# Substitution by substitution: a minibinder for a NifU domain protein

The target was the NIF system FeS cluster assembly NifU C-terminal domain-containing protein.

Target sequence: MLSPQEVNKSLDDIRPYIEADGGYLEFVEIDYNLDENIRMYYGVREKEEAAVVKVRLHGACSTCVMSAQTLKMGIERHLTTHFPEIVGVIQVE

Starting minibinder sequence: PSRTMIYFIKMYLEDVENDDDIDEILDFLMNSVANDDDFDVISDLIEEAISEATSSVKRDLLEEILSEFIERFEERFNQ

Here is the predicted structure of the unmutated complex.
Amino acid sequence: MLSPQEVNKSLDDIRPYIEADGGYLEFVEIDYNLDENIRMYYGVREKEEAAVVKVRLHGACSTCVMSAQTLKMGIERHLTTHFPEIVGVIQVE
Amino acid sequence: PSRTMIYFIKMYLEDVENDDDIDEILDFLMNSVANDDDFDVISDLIEEAISEATSSVKRDLLEEILSEFIERFEERFNQ
């Protein structure tokens, strides 16, 4: 299982750009208990170990001009490239 | 485009390996472009990636991305 430290180390590659745009990216949790709707959305097979990373964006910044979907897509691509277990990212309030 | 968006665009362009990647990348680019200034910046980023590509396979994929990006931008914004 992935540790929060491993995920945060990877997110630190993104954080300087978010902070330069006036925002702050909070790591919330790694969720290994994906419900069926999330599994179908990400195409996760029943026996496949998979996690979603939950994040929260803070601040009024030019990244807030980006849609939440655009920010989610970019963070997802970054994390899924580095961690095969991660299938997606969810932005929480 | 924001500094975060430019970082993600460069990441996507660096990561492209096959035709299956193209639709995801184009979806991201189309969600990132709001105006002609964004279009110019993104087109320049793709052209730079094409010039830096070290294989003909990578270059061909990036050329297809640029061509499709231009076409989709014109369909959405330049009627």
């Amino acid at each position: 299982m992935l540790s929060p430290q491993e995920v945060n180390k990877s997110l630190d590659d993104i954080r300087p750009y978010i902070e330069a745009d006036g925002g702050y990216l909070e790591f919330v949790e790694i969720d290994y208990n994906l419900d069926e709707n999330i599994r179908m959305y990400y195409g996760v097979r029943e026996k496949e170990e998979a996690a979603v990373v939950k994040v929260r964006l803070h601040g009024a910044c030019s990244t807030c001009v980006m849609s939440a979907q655009t920010l989610k897509m970019g963070i997802e691509r970054h994390l899924t490239t580095h961690f095969p277990e991660i299938v997606g990212v969810i932005q929480v309030e | 485009p924001s500094r975060t968006m430019i970082y993600f665009i460069k990441m996507y362009l660096e990561d492209v390996e096959n035709d299956d990647d193209i639709d995801e990348i184009l979806d991201f680019l189309m969600n990132s472009v709001a105006n002609d200034d964004d279009f110019d910046v993104i087109s320049d980023l793709i052209e730079e990636a094409i010039s830096e590509a070290t294989s003909s396979v990578k270059r061909d994929l990036l050329e297809e991305i640029l061509s499709e990006f231009i076409e989709r931008f014109e369909e959405r914004f330049n009627q």

All structures and outcomes here are computed predictions, and none has been tested in the lab.

## Round 1: F8I+D15A

The binder's F8, in helix 1, nestled against target residues I14, L71, G74 and I75, while its D15 only grazed the target's R77 and T81. The predicted outcome was a large loss of affinity.

No reliable bound arrangement emerged, and the starting design remained the incumbent. Isoleucine may fill that hydrophobic patch less well than a ring, though the two substitutions cannot be separated here.

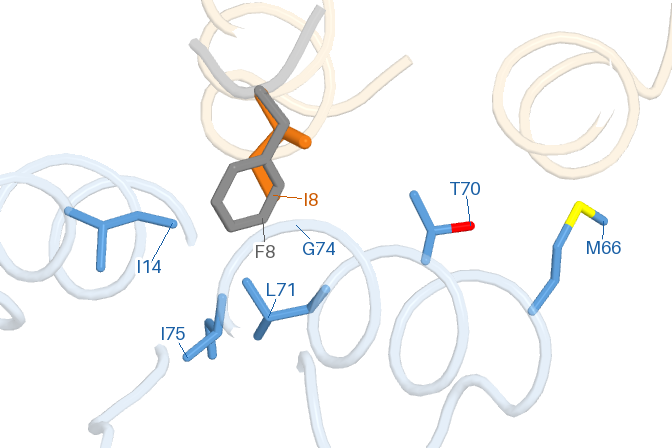
F8I beside target I14, M66, T70, L71, G74 and I75, with the old side chain gray, the new one orange and target residues blue. Dashes in these pictures mark polar contacts in a single prediction; the text follows the consensus of the predictions, so the two can differ.

## Round 2: T4N

The binder's T4, in helix 1, hydrogen-bonded to the target's D21 and the backbone of Y17 and I18, and rested against Y17 and L71. The variant was modelled as a far worse binder than the incumbent.

It had no convincing placement on the target and was dropped. Asparagine can also form hydrogen bonds, but its longer amide probably cannot match the geometry of threonine's hydroxyl.

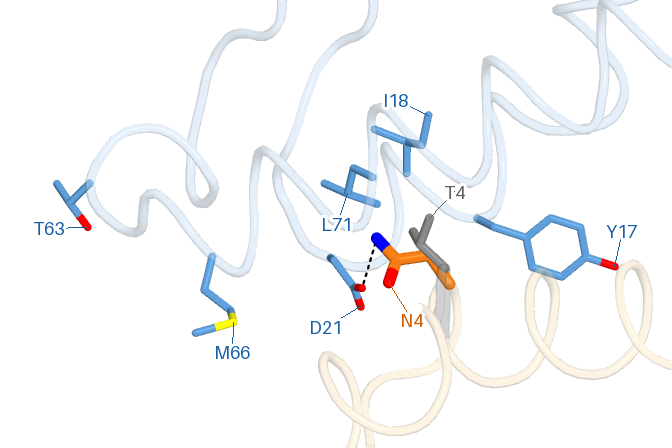
T4N with target Y17, I18, D21, M66 and L71.

## Round 3: D37R

The binder's D37, in helix 3, had no lasting contact with the target. Reversing its charge made little difference to predicted binding.

Arginine found no partner either, presumably because this position lies away from the interface. The incumbent stayed.

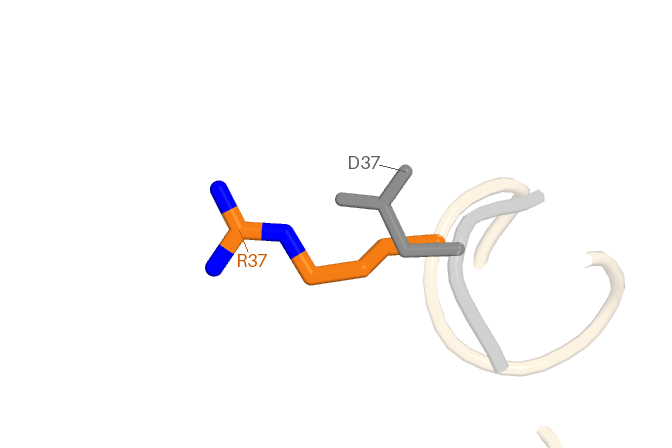
D37R, with no target residue close enough to draw.

## Round 4: Y12F

The binder's Y12, in helix 1, hydrogen-bonded to the backbone of target M73 and leaned on R77. After Y12F, the design was expected to bind about as before.

Phenylalanine lost the hydrogen bond but kept the R77 contact. Elsewhere, binder S2 picked up target V65, and binder T4 and F8 picked up target M66. The hydroxyl seemed dispensable, or its loss was offset. Tyrosine was retained.

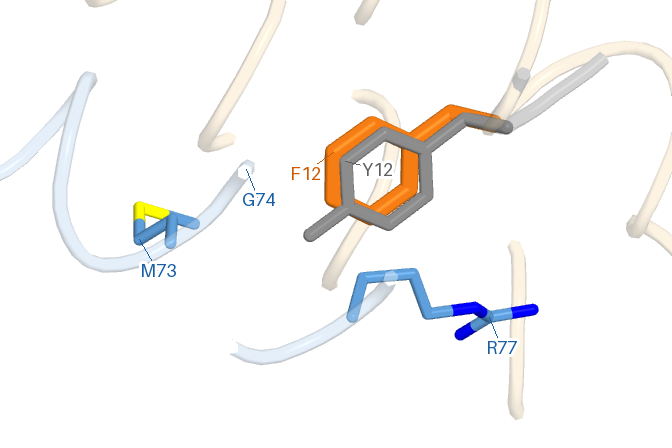
Y12F with target M73, G74 and R77.

## Round 5: F8N+Y12Q

Polar amides replaced two binder rings: F8, on the target patch around I14 and L71, and Y12, beside target M73 and R77. Compared with the incumbent, the computed result was a large loss in binding.

The complex could not be modelled with confidence, and the pair was discarded. Removing so much nonpolar surface likely undermined the packing of helix 1.

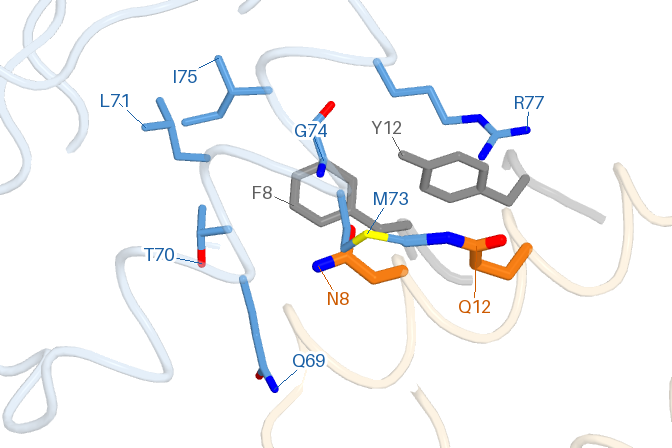
F8N+Y12Q with target T70, L71, M73, G74, I75 and R77.

## Round 6: Y12G+F28Y

Binder Y12 contacted target M73 and R77, while binder F28, in helix 2, lay against target T70 and M73. With both substitutions in place, predicted affinity fell sharply.

Y28 kept its predecessor's contacts and added target G74, but G12 hardly reached R77, and binder M11 lost target G74, R77 and H78. Glycine is the likelier culprit, since it removes a side chain and tends to destabilize helices, but it was not tested alone. Neither change was kept.

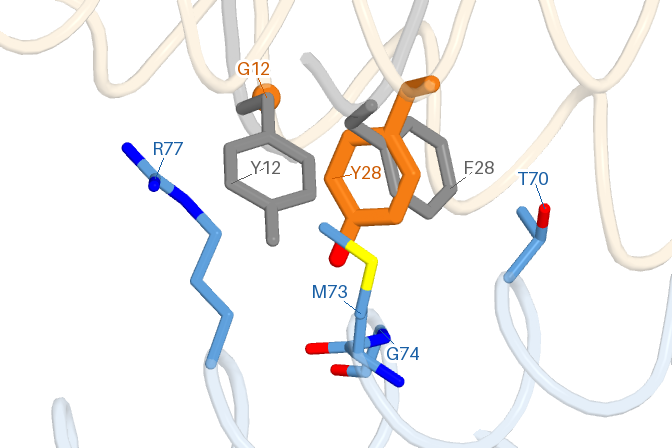
Y12G+F28Y with target T70, M73, G74 and R77.

## Round 7: M11V+N31L

Binder M11, in helix 1, stretched across target G74, R77 and H78, and binder N31, in helix 2, brushed target Q69, T70 and M73. The prediction for the pair was a loss of affinity.

L31 settled against Q69, but V11 only skimmed R77. Short, branched valine probably lacked methionine's reach. The incumbent stood.

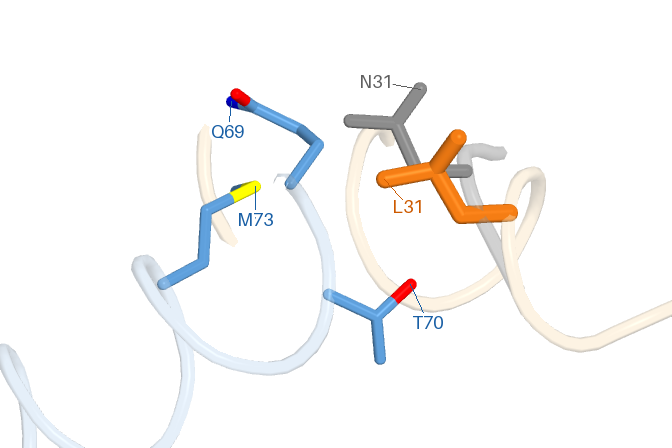
N31L with target Q69, T70 and M73.

## Round 8: I25T

The binder's I25, in helix 2, made no persistent contact with the target. The I25T variant was predicted to be a better binder than the incumbent.

Threonine made none either, so the contacts do not explain the gain. This design became the incumbent.

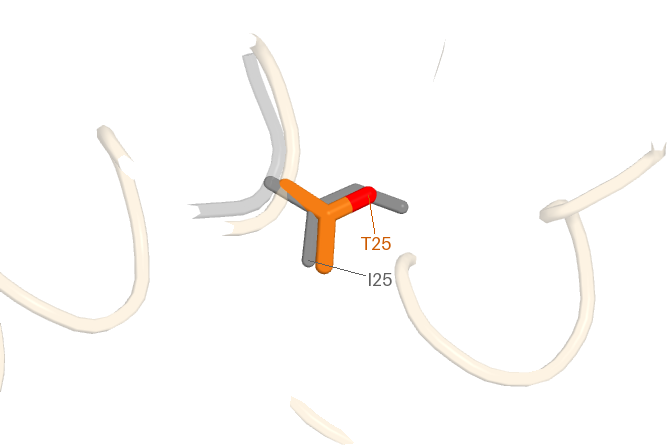
I25T, with no target residue near enough to show.

## Round 9: Y7F+N31D

Binder Y7, in helix 1, rested on target Y17. In the new incumbent, binder N31 touched target T70 and shared a backbone hydrogen bond with it. The pair left modelled binding about the same.

F7 still met Y17, suggesting that the ring mattered more than the hydroxyl, while D31 only grazed target Q69, T70 and M73. The pair was not adopted.

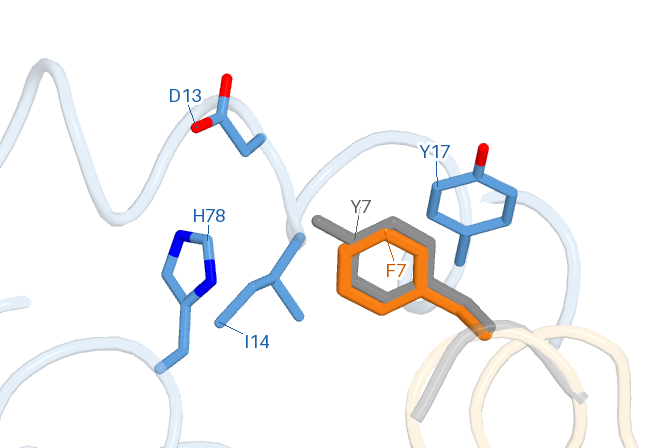
Y7F with target D13, I14, Y17 and H78.

## Round 10: Y7D+E24P

Binder Y7 lay against target Y17, and binder E24, in helix 2, touched target R77 and formed a salt bridge with it. After these substitutions, the design was expected to bind far more loosely.

No dependable binding mode appeared, and the incumbent stayed. Either change could be responsible: aspartate swaps a ring for a small charged group, and proline can break a helix as well as removing the charge that paired with R77.

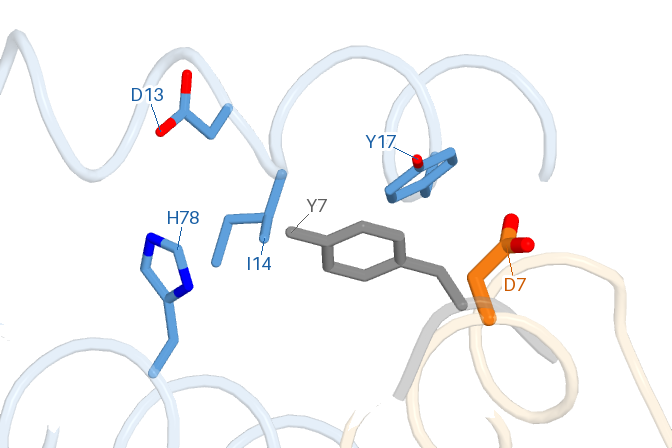
Y7D with target D13, I14, Y17 and H78.

## Round 11: M5I+F28D

Binder M5, in helix 1, touched target M66, and binder F28 covered target T70 and M73. Against the incumbent, the predicted binding outcome was a large loss.

I5 shifted to target T70 and L71, and binder T4 and Y12 gained contacts with target L71 and G74, respectively. D28 formed a salt bridge with target R77, while binder E24 lost its own. The new contacts probably could not make up for the missing ring, although M5I may have contributed. Both were dropped.

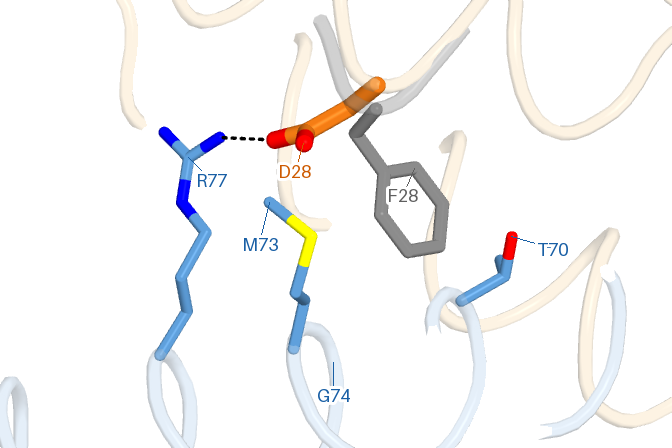
F28D with target T70, M73, G74 and R77.

## Round 12: N18T

The binder's N18 sat in a loop without a stable target contact. When threonine went in, computed affinity held roughly steady.

The new residue did not engage the target either, which likely explains the tolerance. The incumbent was unchanged.

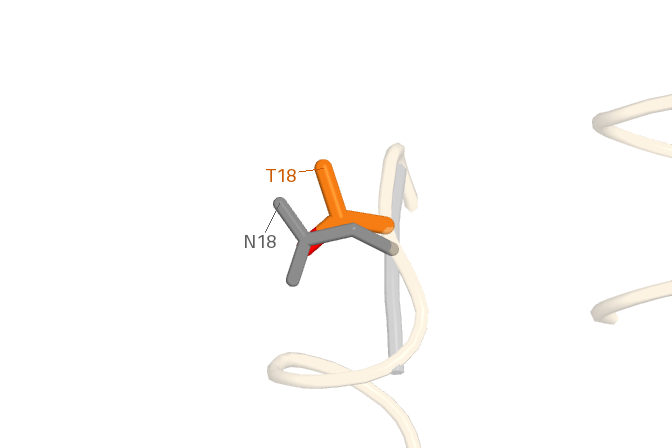
N18T, with no target residue within drawing range.

## Round 13: Y7L+S32A

Binder Y7 leaned on target Y17, and binder S32, in helix 2, just brushed target T70. The predicted result was weaker affinity.

L7 reached target I14 and Y17, and A32 had no lasting contact. However, binder M5 lost target M66, and binder M11 lost target G74 and R77. Leucine may have seated helix 1 differently than a flat ring did, though S32A cannot be excluded. The pair was set aside.

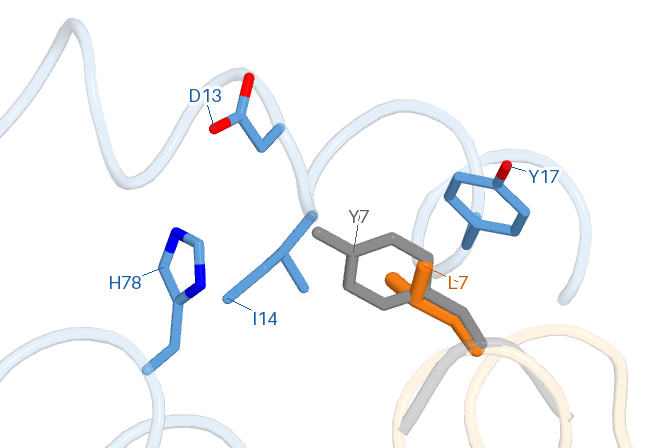
Y7L with target D13, I14, Y17 and H78.

## Round 14: Y7F+E74K

Binder Y7 again began against target Y17, while binder E74, in helix 4, had no regular target partner. This variant was modelled as a better binder than the incumbent.

F7 touched both I14 and Y17 on the target, and K74 stayed out of contact. The added hydrophobic packing may have helped, but Y7F had brought no gain alongside N31D, so the charge reversal might also matter. Both were carried forward.

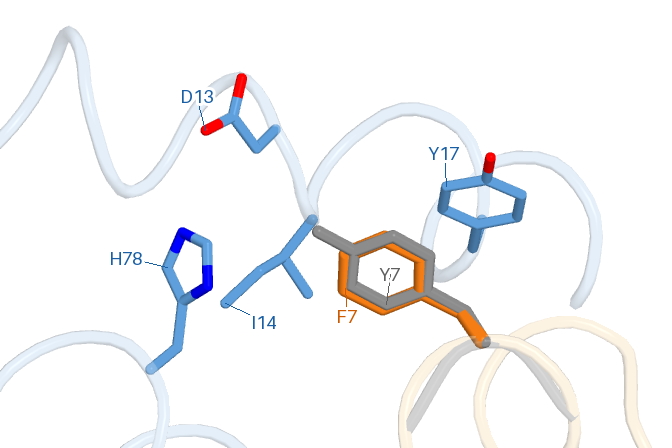
Y7F beside target D13, I14, Y17 and H78.

## Round 15: F8E+E24L

Binder F8 now sat among target I14, M66, L71, G74 and I75, and binder E24 paired with target R77. After F8E+E24L, much looser binding was predicted.

The binder could not be placed reliably, and the incumbent stayed. Burying a carboxylate among hydrophobic residues is probably costly, and leucine cannot form a salt bridge.

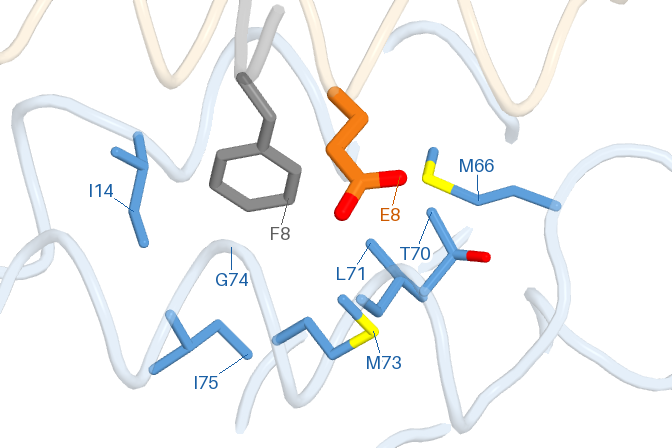
F8E with target I14, M66, L71, G74 and I75.

## Round 16: R3P

Binder R3, near the start of helix 1, touched target A20 and made a backbone hydrogen bond to target D21. Relative to the incumbent, the computed outcome was a loss in binding.

P3 only skimmed target Y17 and D21. Proline lacks both a backbone NH and arginine's reach, which plausibly explains the lost contacts. Arginine stayed.

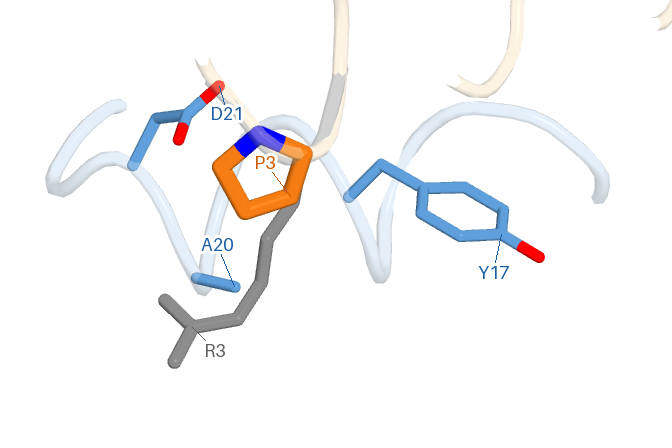
R3P with target Y17, A20 and D21.

## Round 17: R3P+D15L

Binder R3 contacted target A20 and D21, and binder D15, further along helix 1, now formed a salt bridge with target R77. With both replaced, predicted affinity roughly held.

P3 again made only glancing contact, while L15 lay against target R77 and T81. Binder F7 lost target I14, and binder E24 lost its bridge to R77. Since R3P alone had hurt, D15L apparently compensated, perhaps by packing along the nonpolar part of arginine's side chain. The incumbent was kept.

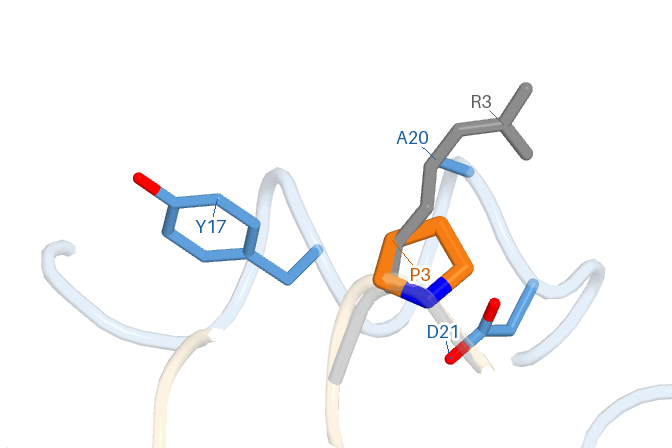
R3P beside target Y17, A20 and D21.

## Round 18: M5L+D15L

Binder M5 rested on target M66, and binder D15 bridged to target R77. In the model, the two leucines made the design bind better.

L5 kept the M66 contact and L15 covered target R77 and T81, although binder E24 let go of R77. Hydrophobic packing seemed to outweigh the lost salt bridges. The previous round pointed to D15L as a contributor, but the share due to M5L is unknown. Both joined the incumbent.

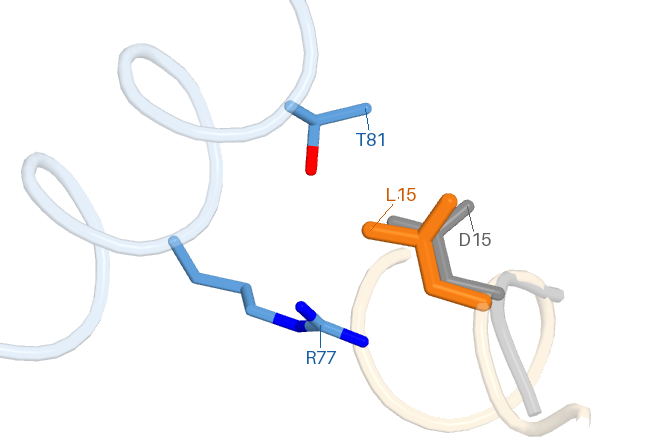
D15L with target R77 and T81.

## Round 19: R3P+L15Q

Binder R3 engaged target A20 and D21, and binder L15 lay on target R77 and T81. After R3P+L15Q, the design was expected to bind more loosely.

P3 touched target D21 without the hydrogen bond. Q15 both touched and hydrogen-bonded to R77 and T81, and binder E24 regained its salt bridge. R3P alone had already been harmful, so glutamine cannot be blamed with confidence. Neither was kept.

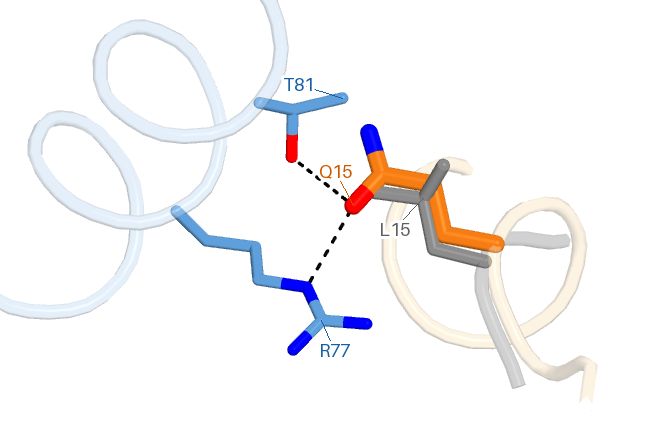
L15Q with target R77 and T81.

## The final design: M5L+Y7F+D15L+I25T+E74K

The best design came from round 18. It was predicted to bind far better than the start, and its interface was modelled with confidence.

Final sequence: PSRTLIFFIKMYLELVENDDDIDETLDFLMNSVANDDDFDVISDLIEEAISEATSSVKRDLLEEILSEFIERFKERFNQ

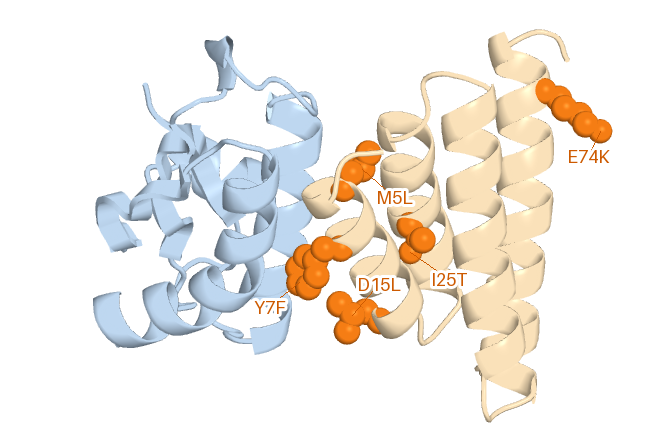
The final complex, with the target pale blue, the binder pale orange and side chains that differ from the start shown as orange spheres.

## What this target wants from a binder

The predictions favored a largely hydrophobic face on helix 1, centered on binder F8 against target I14, M66, L71, G74 and I75. Every variant that replaced F8 fared far worse, though each carried a second substitution. Around it, the favored designs had a ring at binder position 7 for target I14 and Y17, a long methionine at 11 for target G74, R77 and H78, and a ring at 12 for target R77. From helix 2, binder F28 covered target T70 and M73.

At the start of helix 1, the predictions favored precise polar contacts. Binder S2, T4 and the backbone of R3 hydrogen-bonded to target D21, and T4 also bonded to the backbone of target Y17 and I18. Next door, binder L5 met target M66. At the other end, leucine at binder position 15 suited target R77 and T81, while the binder's own D21 maintained a salt bridge to R77. Binder T25 and K74 accompanied gains that no contact of their own explained.

The predictions argued against asparagine at binder position 4 and proline at 3. Less directly, paired substitutions argued against small or polar replacements for the interface rings, a shorter side chain at 11, and glycine or proline within the contacting helices. Extra salt bridges and hydrogen bonds did not ensure better predicted binding, and the favored designs kept their hydrophobic packing and the anchor on target D21 intact.